Side-chain replacements in a minibinder against a PilZ domain-containing protein

The target was a PilZ domain-containing protein from an Acidobacteriota bacterium.

Target sequence: MTAPAPKRSSRSRRRFPRYQLDIRIVVHVFRAGVNSTVWGRSTVIGQEGIGGTLTGDLEVGEVVGLEFTLPLSRQPTKLRAIVRYKNGFQYGLEFLAMDAMQREAIRRACGILPLSS

Starting binder sequence: QKELIEEIAREMMELFFEFIKKNRKEWKKLSKKDRKKVLKLPKKFIKEFKKNGKKFYKKLIKKVRKVKDPLLRQWLMIMLIFIDPLSDRLDQ

Folding the sequences together gives this model.
């Protein structure tokens, strides 16, 4: 397997900072034809994803629906995400297939949030 | 007023105990002392919510996030997630 092709982007902006964000999140899980809901609270958000505590048992690599309301937004953000890490009940989720409005909403929210370590 | 609060607490505890049953192995990793701390959180929340409202809930979340022991912190946060919908009802 070959390495992915390099992306053309600003070198100084390859890393995405993480910001502190404490909001409720809802995760929509679809397994074996069954739709279920897992509740959670975020800890951090960045342009590429969100991390938090979830009341469910998800698997790394699982694609789920996410729903949450960002600061500066009046409507919930609904998007798909993939589980990237799991440690106990702490999860990291990477956003998938965002449209331009969703990316901008996340960028705006991050602009007013404190940096995480 | 008291009857509503007791009903809400009972409903939340039923959901939390269902979560414990599904995650018994992880629950047993907590010490007996720490399990008691998690189980006492709803009563503390209700008492302080009557006194201080939503401002207390925000402070409680911050306190839980500062707990040093990661296992205890995760379980306290799980309990807070179950309290989230009940806090909305109490705000009525």
């Amino acid at each position: 397997m070959t390495a992915p092709a390099p992306k053309r982007s600003s070198r100084s902006r390859r890393r995405f900072p993480r910001y502190q964000l404490d909001i409720r999140i809802v995760v929509h899980v679809f397994r074996a034809g069954v739709n279920s809901t897992v509740w959670g609270r975020s800890t951090v958000i960045g342009q590429e994803g969100i991390g938090g505590t979830l009341t469910g048992d998800l698997e790394v690599g699982e694609v789920v629906g996410l729903e949450f309301t960002l600061p500066l937004s009046r409507q919930p953000t609904k998007l798909r995400a993939i589980v990237r890490y799991k440690n106990g009940f702490q999860y990291g989720l990477e956003f998938l297939a965002m449209d331009a409005m969703q990316r901008e909403a996340i960028r705006r929210a991050c602009g007013i949030l404190p940096l995480s370590s | 007023q008291k009857e509503l609060i007791e009903e809400i607490a009972r409903e939340m505890m039923e959901l939390f105990f269902e979560f414990i049953k599904k995650n018994r192995k992880e629950w047993k990793k907590l010490s007996k002392k720490d399990r008691k701390k998690v189980l006492k959180l709803p009563k503390k929340f209700i008492k302080e919510f009557k006194k201080n409202g939503k401002k207390f809930y925000k402070k409680l979340i911050k306190k839980v996030r500062k707990v040093k022991d990661p296992l205890l912190r995760q379980w306290l946060m799980i309990m807070l997630i179950f309290i989230d919908p009940l806090s909305d009802r109490l705000d009525q």

All structures and changes in binding described here were predicted by computation, and none was observed experimentally.

1. The first mutant, D84V, was compared with the starting design, which served as the reference until improved upon. Binder Asp84, in helix 5, formed a salt bridge with target Arg41 and met target Arg24 through packing and a backbone hydrogen bond. The replacement was predicted to weaken binding. Valine only grazed the arginines, suggesting that this positively charged site needed an acidic partner.

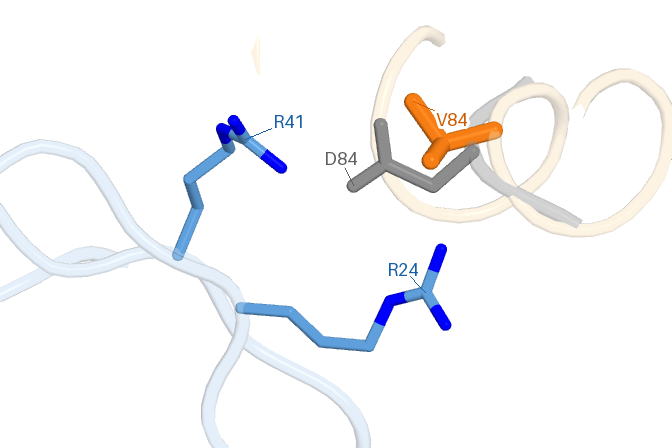
D84V beside target Arg24 and Arg41, with the old side chain in gray, the new one in orange and target residues in blue. These views use one predicted model apiece and draw its polar contacts as dashes; a bond that most other predictions lack is treated as absent in the text.

2. R65T replaced a helix 4 arginine that packed and paired with target Asp22, hydrogen-bonded to Thr43 and the Ser42 backbone, and lay near the like-charged Arg41. The mutant was a poorer predicted binder. Threonine made no lasting target contact, probably lacking both the reach and the charge, and a new hydrogen bond from binder Tyr57 to target Arg41 did not compensate.

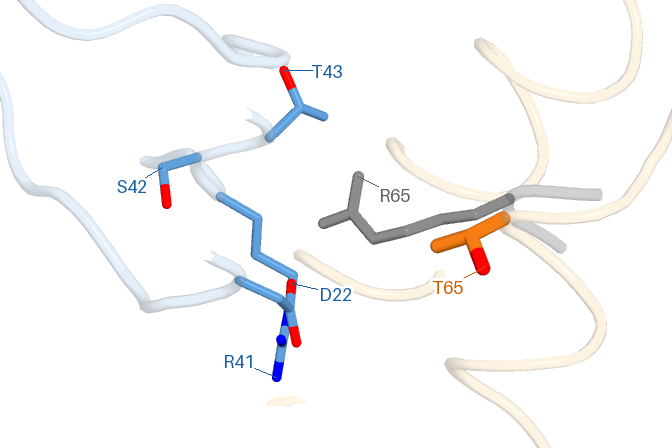
R65T with target Asp22, Arg41, Ser42 and Thr43.

3. I61Q altered a helix 4 residue that only brushed target Asp22 and Arg41. It was predicted to be strongly deleterious. Glutamine made equally little contact, but binder Arg65 lost its salt bridge to target Asp22 and its bond to the Ser42 backbone, gaining one to the Thr43 backbone. Isoleucine may therefore have helped to position Arg65, one helical turn away.

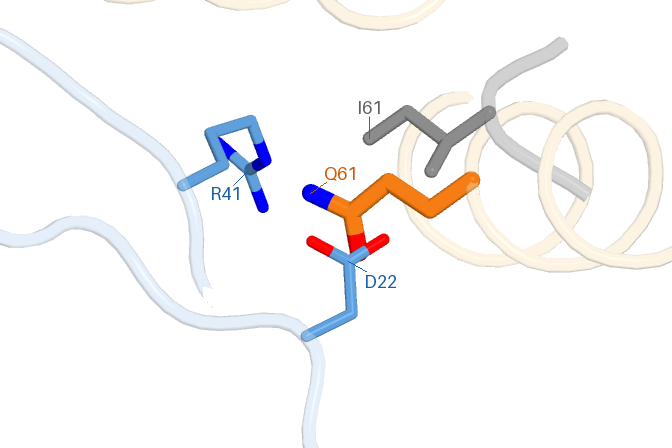
I61Q with target Asp22 and Arg41.

4. E26D shortened a helix 2 glutamate that rested against target Phe89. This mutant underperformed in silico. Aspartate scarcely reached the ring, while binder Arg65 stopped packing on target Asp22 and binder Ile61 settled against target Arg41. Since the charge was conserved, the shorter reach or aspartate's lower helix propensity may have been responsible.

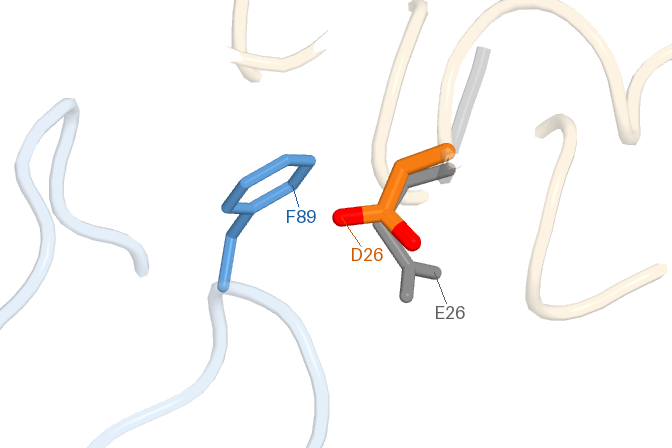
E26D with target Phe89.

5. K37F placed an aromatic ring in helix 3, where the lysine had no persistent contact with the target. By the model, the mutant was less likely to bind. Phenylalanine also stayed clear of the target, although packing was lost between binder Arg65 and target Asp22 and between binder Asp84 and target Arg24. Any effect was presumably indirect.

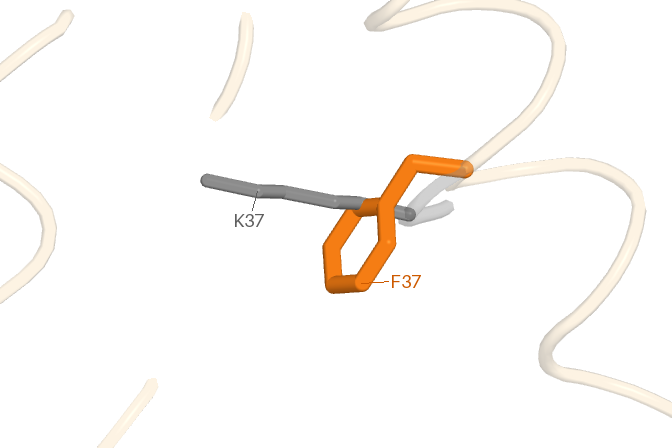
K37F, with no target residue near enough to be drawn.

6. D88S removed a helix 5 carboxylate that formed a salt bridge with target Arg24. The replacement was predicted to be neutral and was not kept. Serine hydrogen-bonded to the same arginine, so an uncharged polar partner appeared sufficient here. Binder Lys58 also came near the like-charged target Arg41.

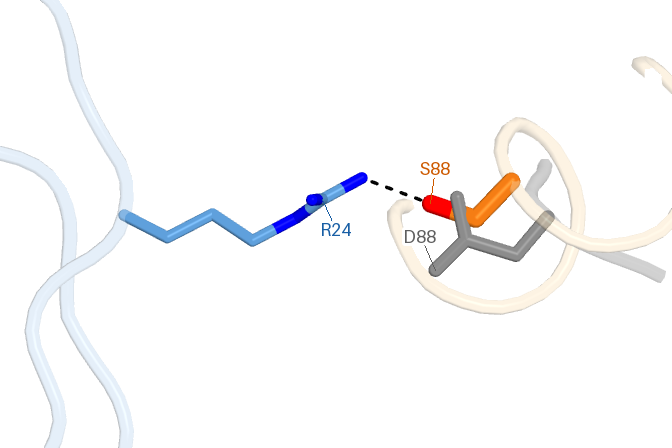
D88S with target Arg24.

7. D84M put a long, flexible, nonpolar side chain in place of the aspartate that engaged target Arg24 and Arg41. Predicted binding weakened. Methionine packed on Arg24 but made neither the salt bridge nor the hydrogen bond, and the mutant fell short even though binder Lys58 gained both kinds of interaction with target Asp22. As with valine, the missing negative charge was the likely cause.

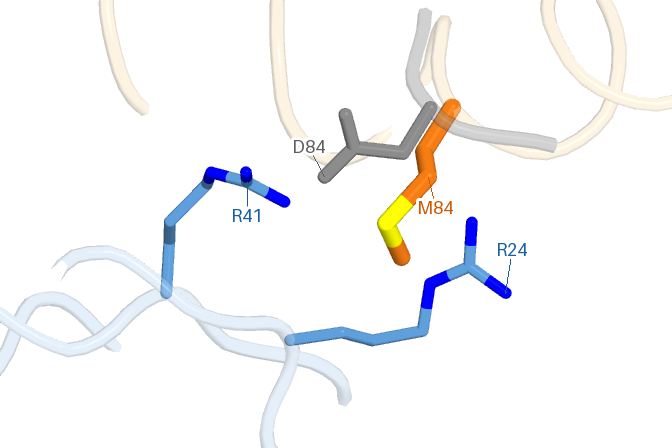
D84M with target Arg24 and Arg41.

8. Q74S shortened a helix 5 glutamine that packed on target Phe89 and hydrogen-bonded to the backbone of Asn87 and Phe89. The mutant outperformed the reference in silico and took its place. Serine touched target Phe89 and Gln90 only lightly. Binder Ile61 gained packing on target Arg41, while binder Glu26 and Arg65 lost theirs on target Phe89 and Asp22, respectively. These contacts did not readily explain the gain, though a smaller residue may have fitted more easily against the loop.

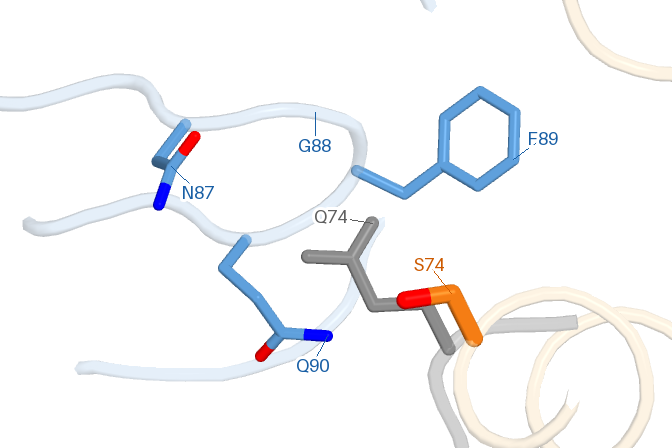
Q74S with target Asn87, Gly88, Phe89 and Gln90.

9. I81H, made on the Q74S background, changed a helix 5 isoleucine that lay across target Trp39, Gly40, Arg41, Thr53 and Thr55. The model made this mutant far less likely to bind. It could not be placed reliably on the target, so no new contacts could be assigned. A polar, planar imidazole was probably ill suited to a site that had fitted a branched aliphatic side chain.

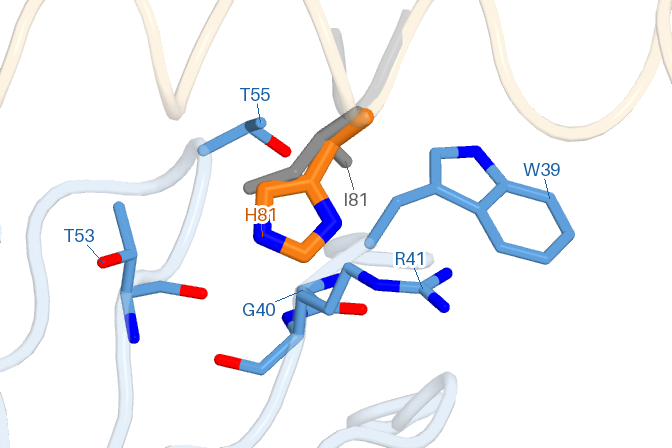
I81H laid onto the pose of the earlier design, with target Trp39, Gly40, Arg41, Thr53 and Thr55.

10. N23Y enlarged a binder loop residue that packed against target Phe89. Predicted binding was essentially unchanged, and the reference stood. Tyrosine retained that contact, extended to target Gly56 and Asp57, and hydrogen-bonded to the Asp57 backbone. However, binder Ile78 drew away from target Thr53 and Thr55, so gains at the rim may have been offset at the centre.

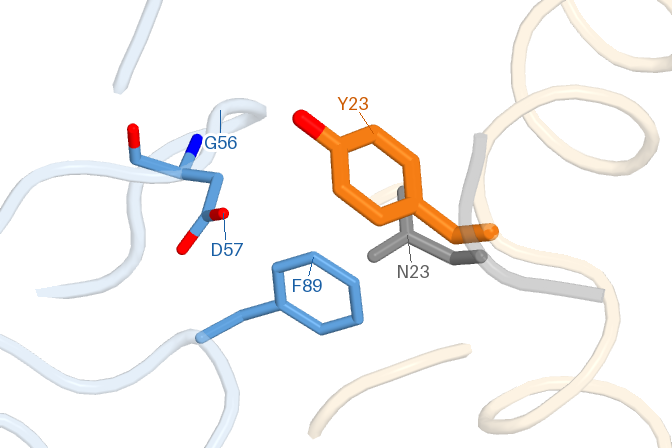
N23Y with target Gly56, Asp57 and Phe89.

11. W75F exchanged the helix 5 tryptophan lying against target Phe89 for a smaller aromatic residue. The replacement was predicted to be beneficial and joined Q74S in the reference. Phenylalanine preserved the contact, and binder Tyr57 came to pack on target Arg41. The smaller ring may have met Phe89 while allowing the rest of the binder to seat better.

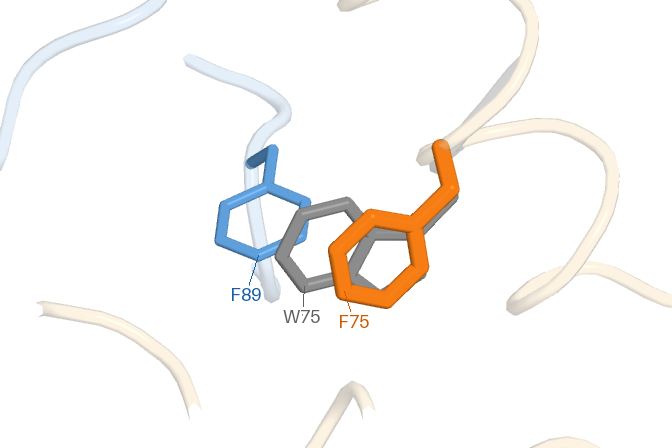
W75F with target Phe89.

12. D84H replaced an aspartate that, in the updated reference, formed salt bridges with both target Arg24 and Arg41, as well as the backbone hydrogen bond with Arg24. The result was a poorer predicted binder. Histidine packed on and hydrogen-bonded to Arg24, and binder Phe82 reached target Trp39, but the salt bridges were gone. Valine, methionine and histidine thus all pointed to a need for charge, which polarity alone did not meet.

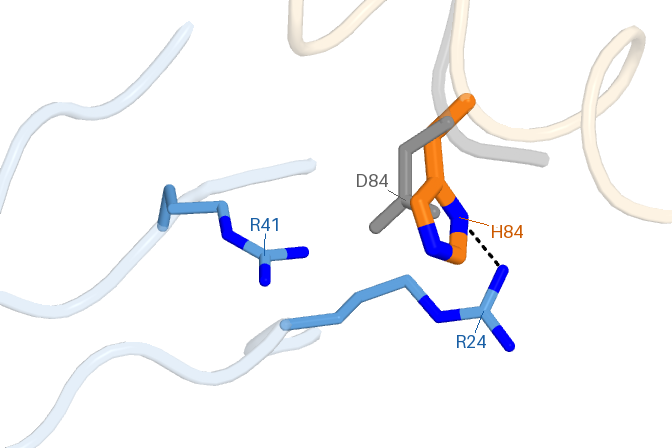
D84H with target Arg24 and Arg41.

13. R65M removed the guanidinium group that paired with target Asp22 and bonded to the Ser42 backbone, close to Arg41. This was predicted to weaken binding greatly. Methionine merely packed on target Thr43. Taken with R65T, the result suggested that length could not substitute for arginine's polar interactions, which outweighed any repulsion from target Arg41.

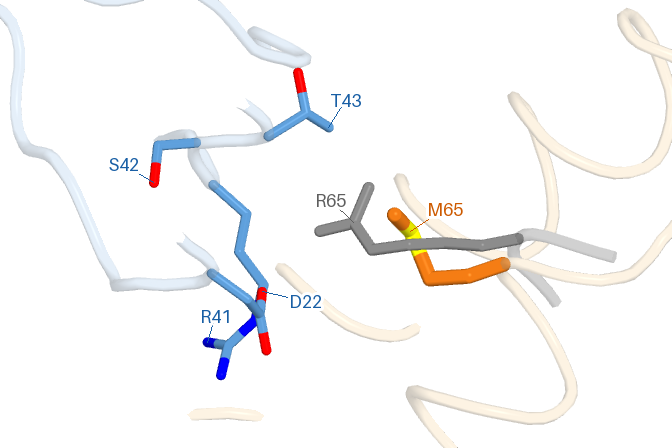
R65M with target Asp22, Arg41, Ser42 and Thr43.

14. P85V replaced a proline within helix 5 that packed on target Trp39. The mutant was a better predicted binder and became the reference, now carrying Q74S, W75F and P85V. Valine packed on the same tryptophan, leaving the set of contacts unchanged. Because proline cannot donate a backbone hydrogen bond, its removal may have steadied the helix that bore most of the interface.

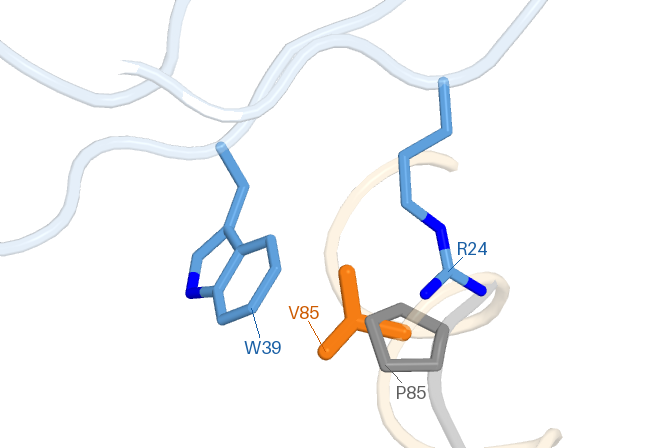
P85V with target Arg24 and Trp39.

15. L72A trimmed a helix 5 leucine that made no regular contact with the target. The replacement was predicted to be deleterious. Alanine made none either, and the changes elsewhere, including binder Glu26 packing on target Phe89 and binder Tyr57 hydrogen-bonding to target Arg41, offered no explanation. Leucine may have supported the binder's own fold.

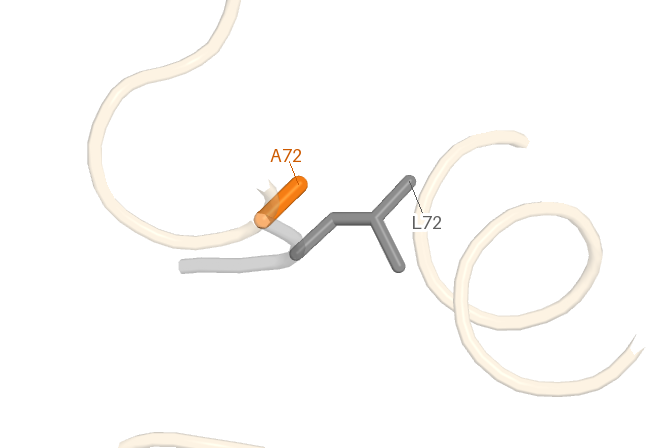
L72A, with no target residue near enough to be drawn.

16. K40R exchanged one basic residue for another in helix 3, at a position without sustained target contact. The mutant performed about as well as the reference in silico and was not adopted. Arginine likewise did not engage the target, and retaining the charge probably left the binder little disturbed.

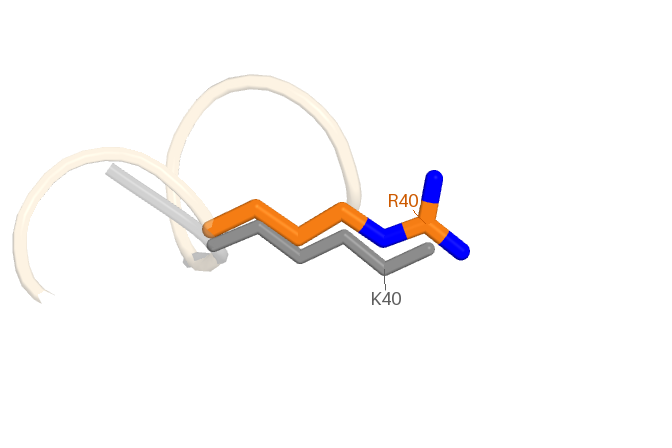
K40R, with no target residue near enough to be drawn.

17. I78F introduced an aromatic ring where a helix 5 isoleucine packed on target Thr53, Thr55 and Phe89. The mutant underperformed by a wide margin in silico. Phenylalanine touched the same residues, so the identity of its partners did not account for the loss. The rigid, bulkier ring may have fitted poorly in the space between them.

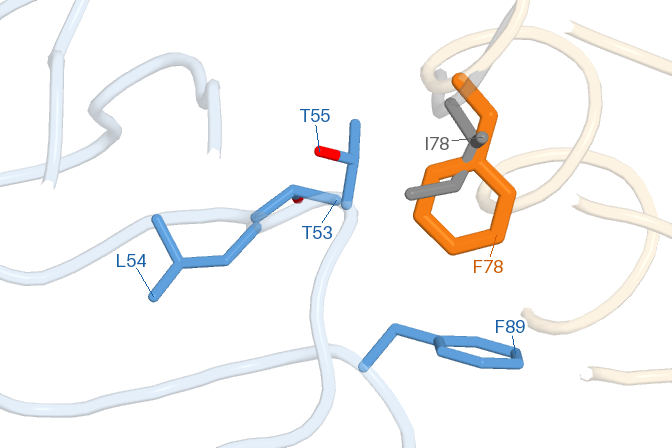
I78F with target Thr53, Leu54, Thr55 and Phe89.

18. I78L substituted an isomer for the same isoleucine, between target Thr53, Thr55 and Phe89. The predicted effect was neutral, and isoleucine was retained. Leucine kept these partners, while binder Glu26 gained and binder Ser74 lost packing on target Phe89. Set beside I78F, this suggested that size and aliphatic character mattered more than the position of the branch.

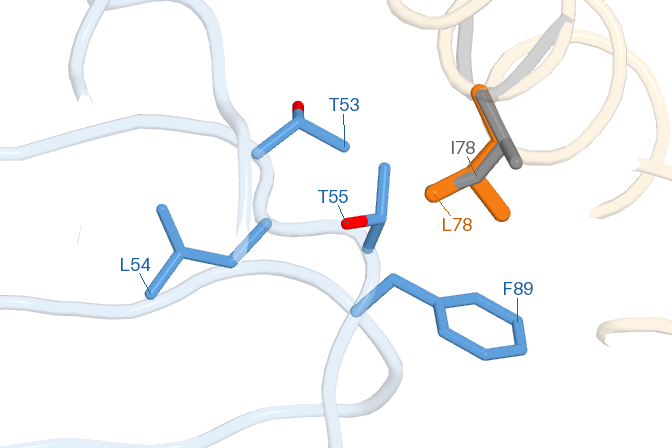
I78L with target Thr53, Leu54, Thr55 and Phe89.

The best design overall combined Q74S, W75F and P85V. It was a far better predicted binder than the starting design, and its interface was modelled with confidence.

Final binder sequence: QKELIEEIAREMMELFFEFIKKNRKEWKKLSKKDRKKVLKLPKKFIKEFKKNGKKFYKKLIKKVRKVKDPLLRSFLMIMLIFIDVLSDRLDQ

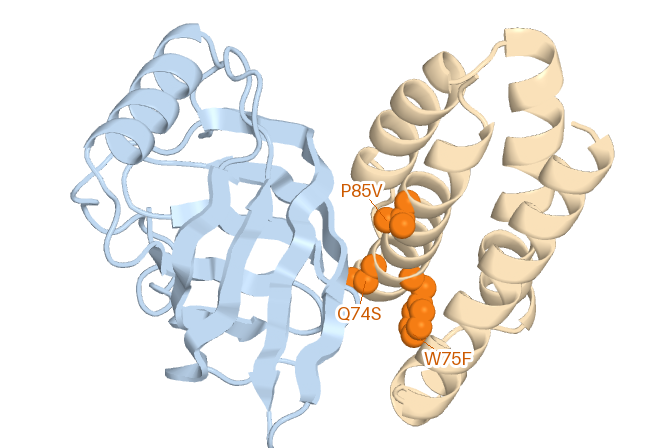
The final complex, with the target in pale blue, the binder in pale orange and the side chains that differ from the start as orange spheres.

The predictions favored a binder that laid nonpolar side chains from helix 5 across target Trp39, Thr53, Thr55 and Phe89. Binder Ile81 and a medium-sized aliphatic residue at 78, either isoleucine or leucine, formed the centre, flanked by Phe19, Met77 and Phe82. Beside target Phe89, serine was preferred to glutamine at binder position 74 and phenylalanine to tryptophan at 75. Against target Trp39, valine was preferred to proline at 85.

Around this centre, the model favored complementary charges: binder Asp84 for target Arg24 and Arg41, and binder Arg65 for target Asp22 and the Ser42 backbone. Binder position 88 accepted either aspartate or serine. The changes to avoid, by these predictions, were loss of charge at binder position 65 or 84, phenylalanine at 78, histidine at 81 and shortening of Glu26. Binder Ile61, Leu72 and Lys37 were also best retained, although each had little or no target contact when it was replaced.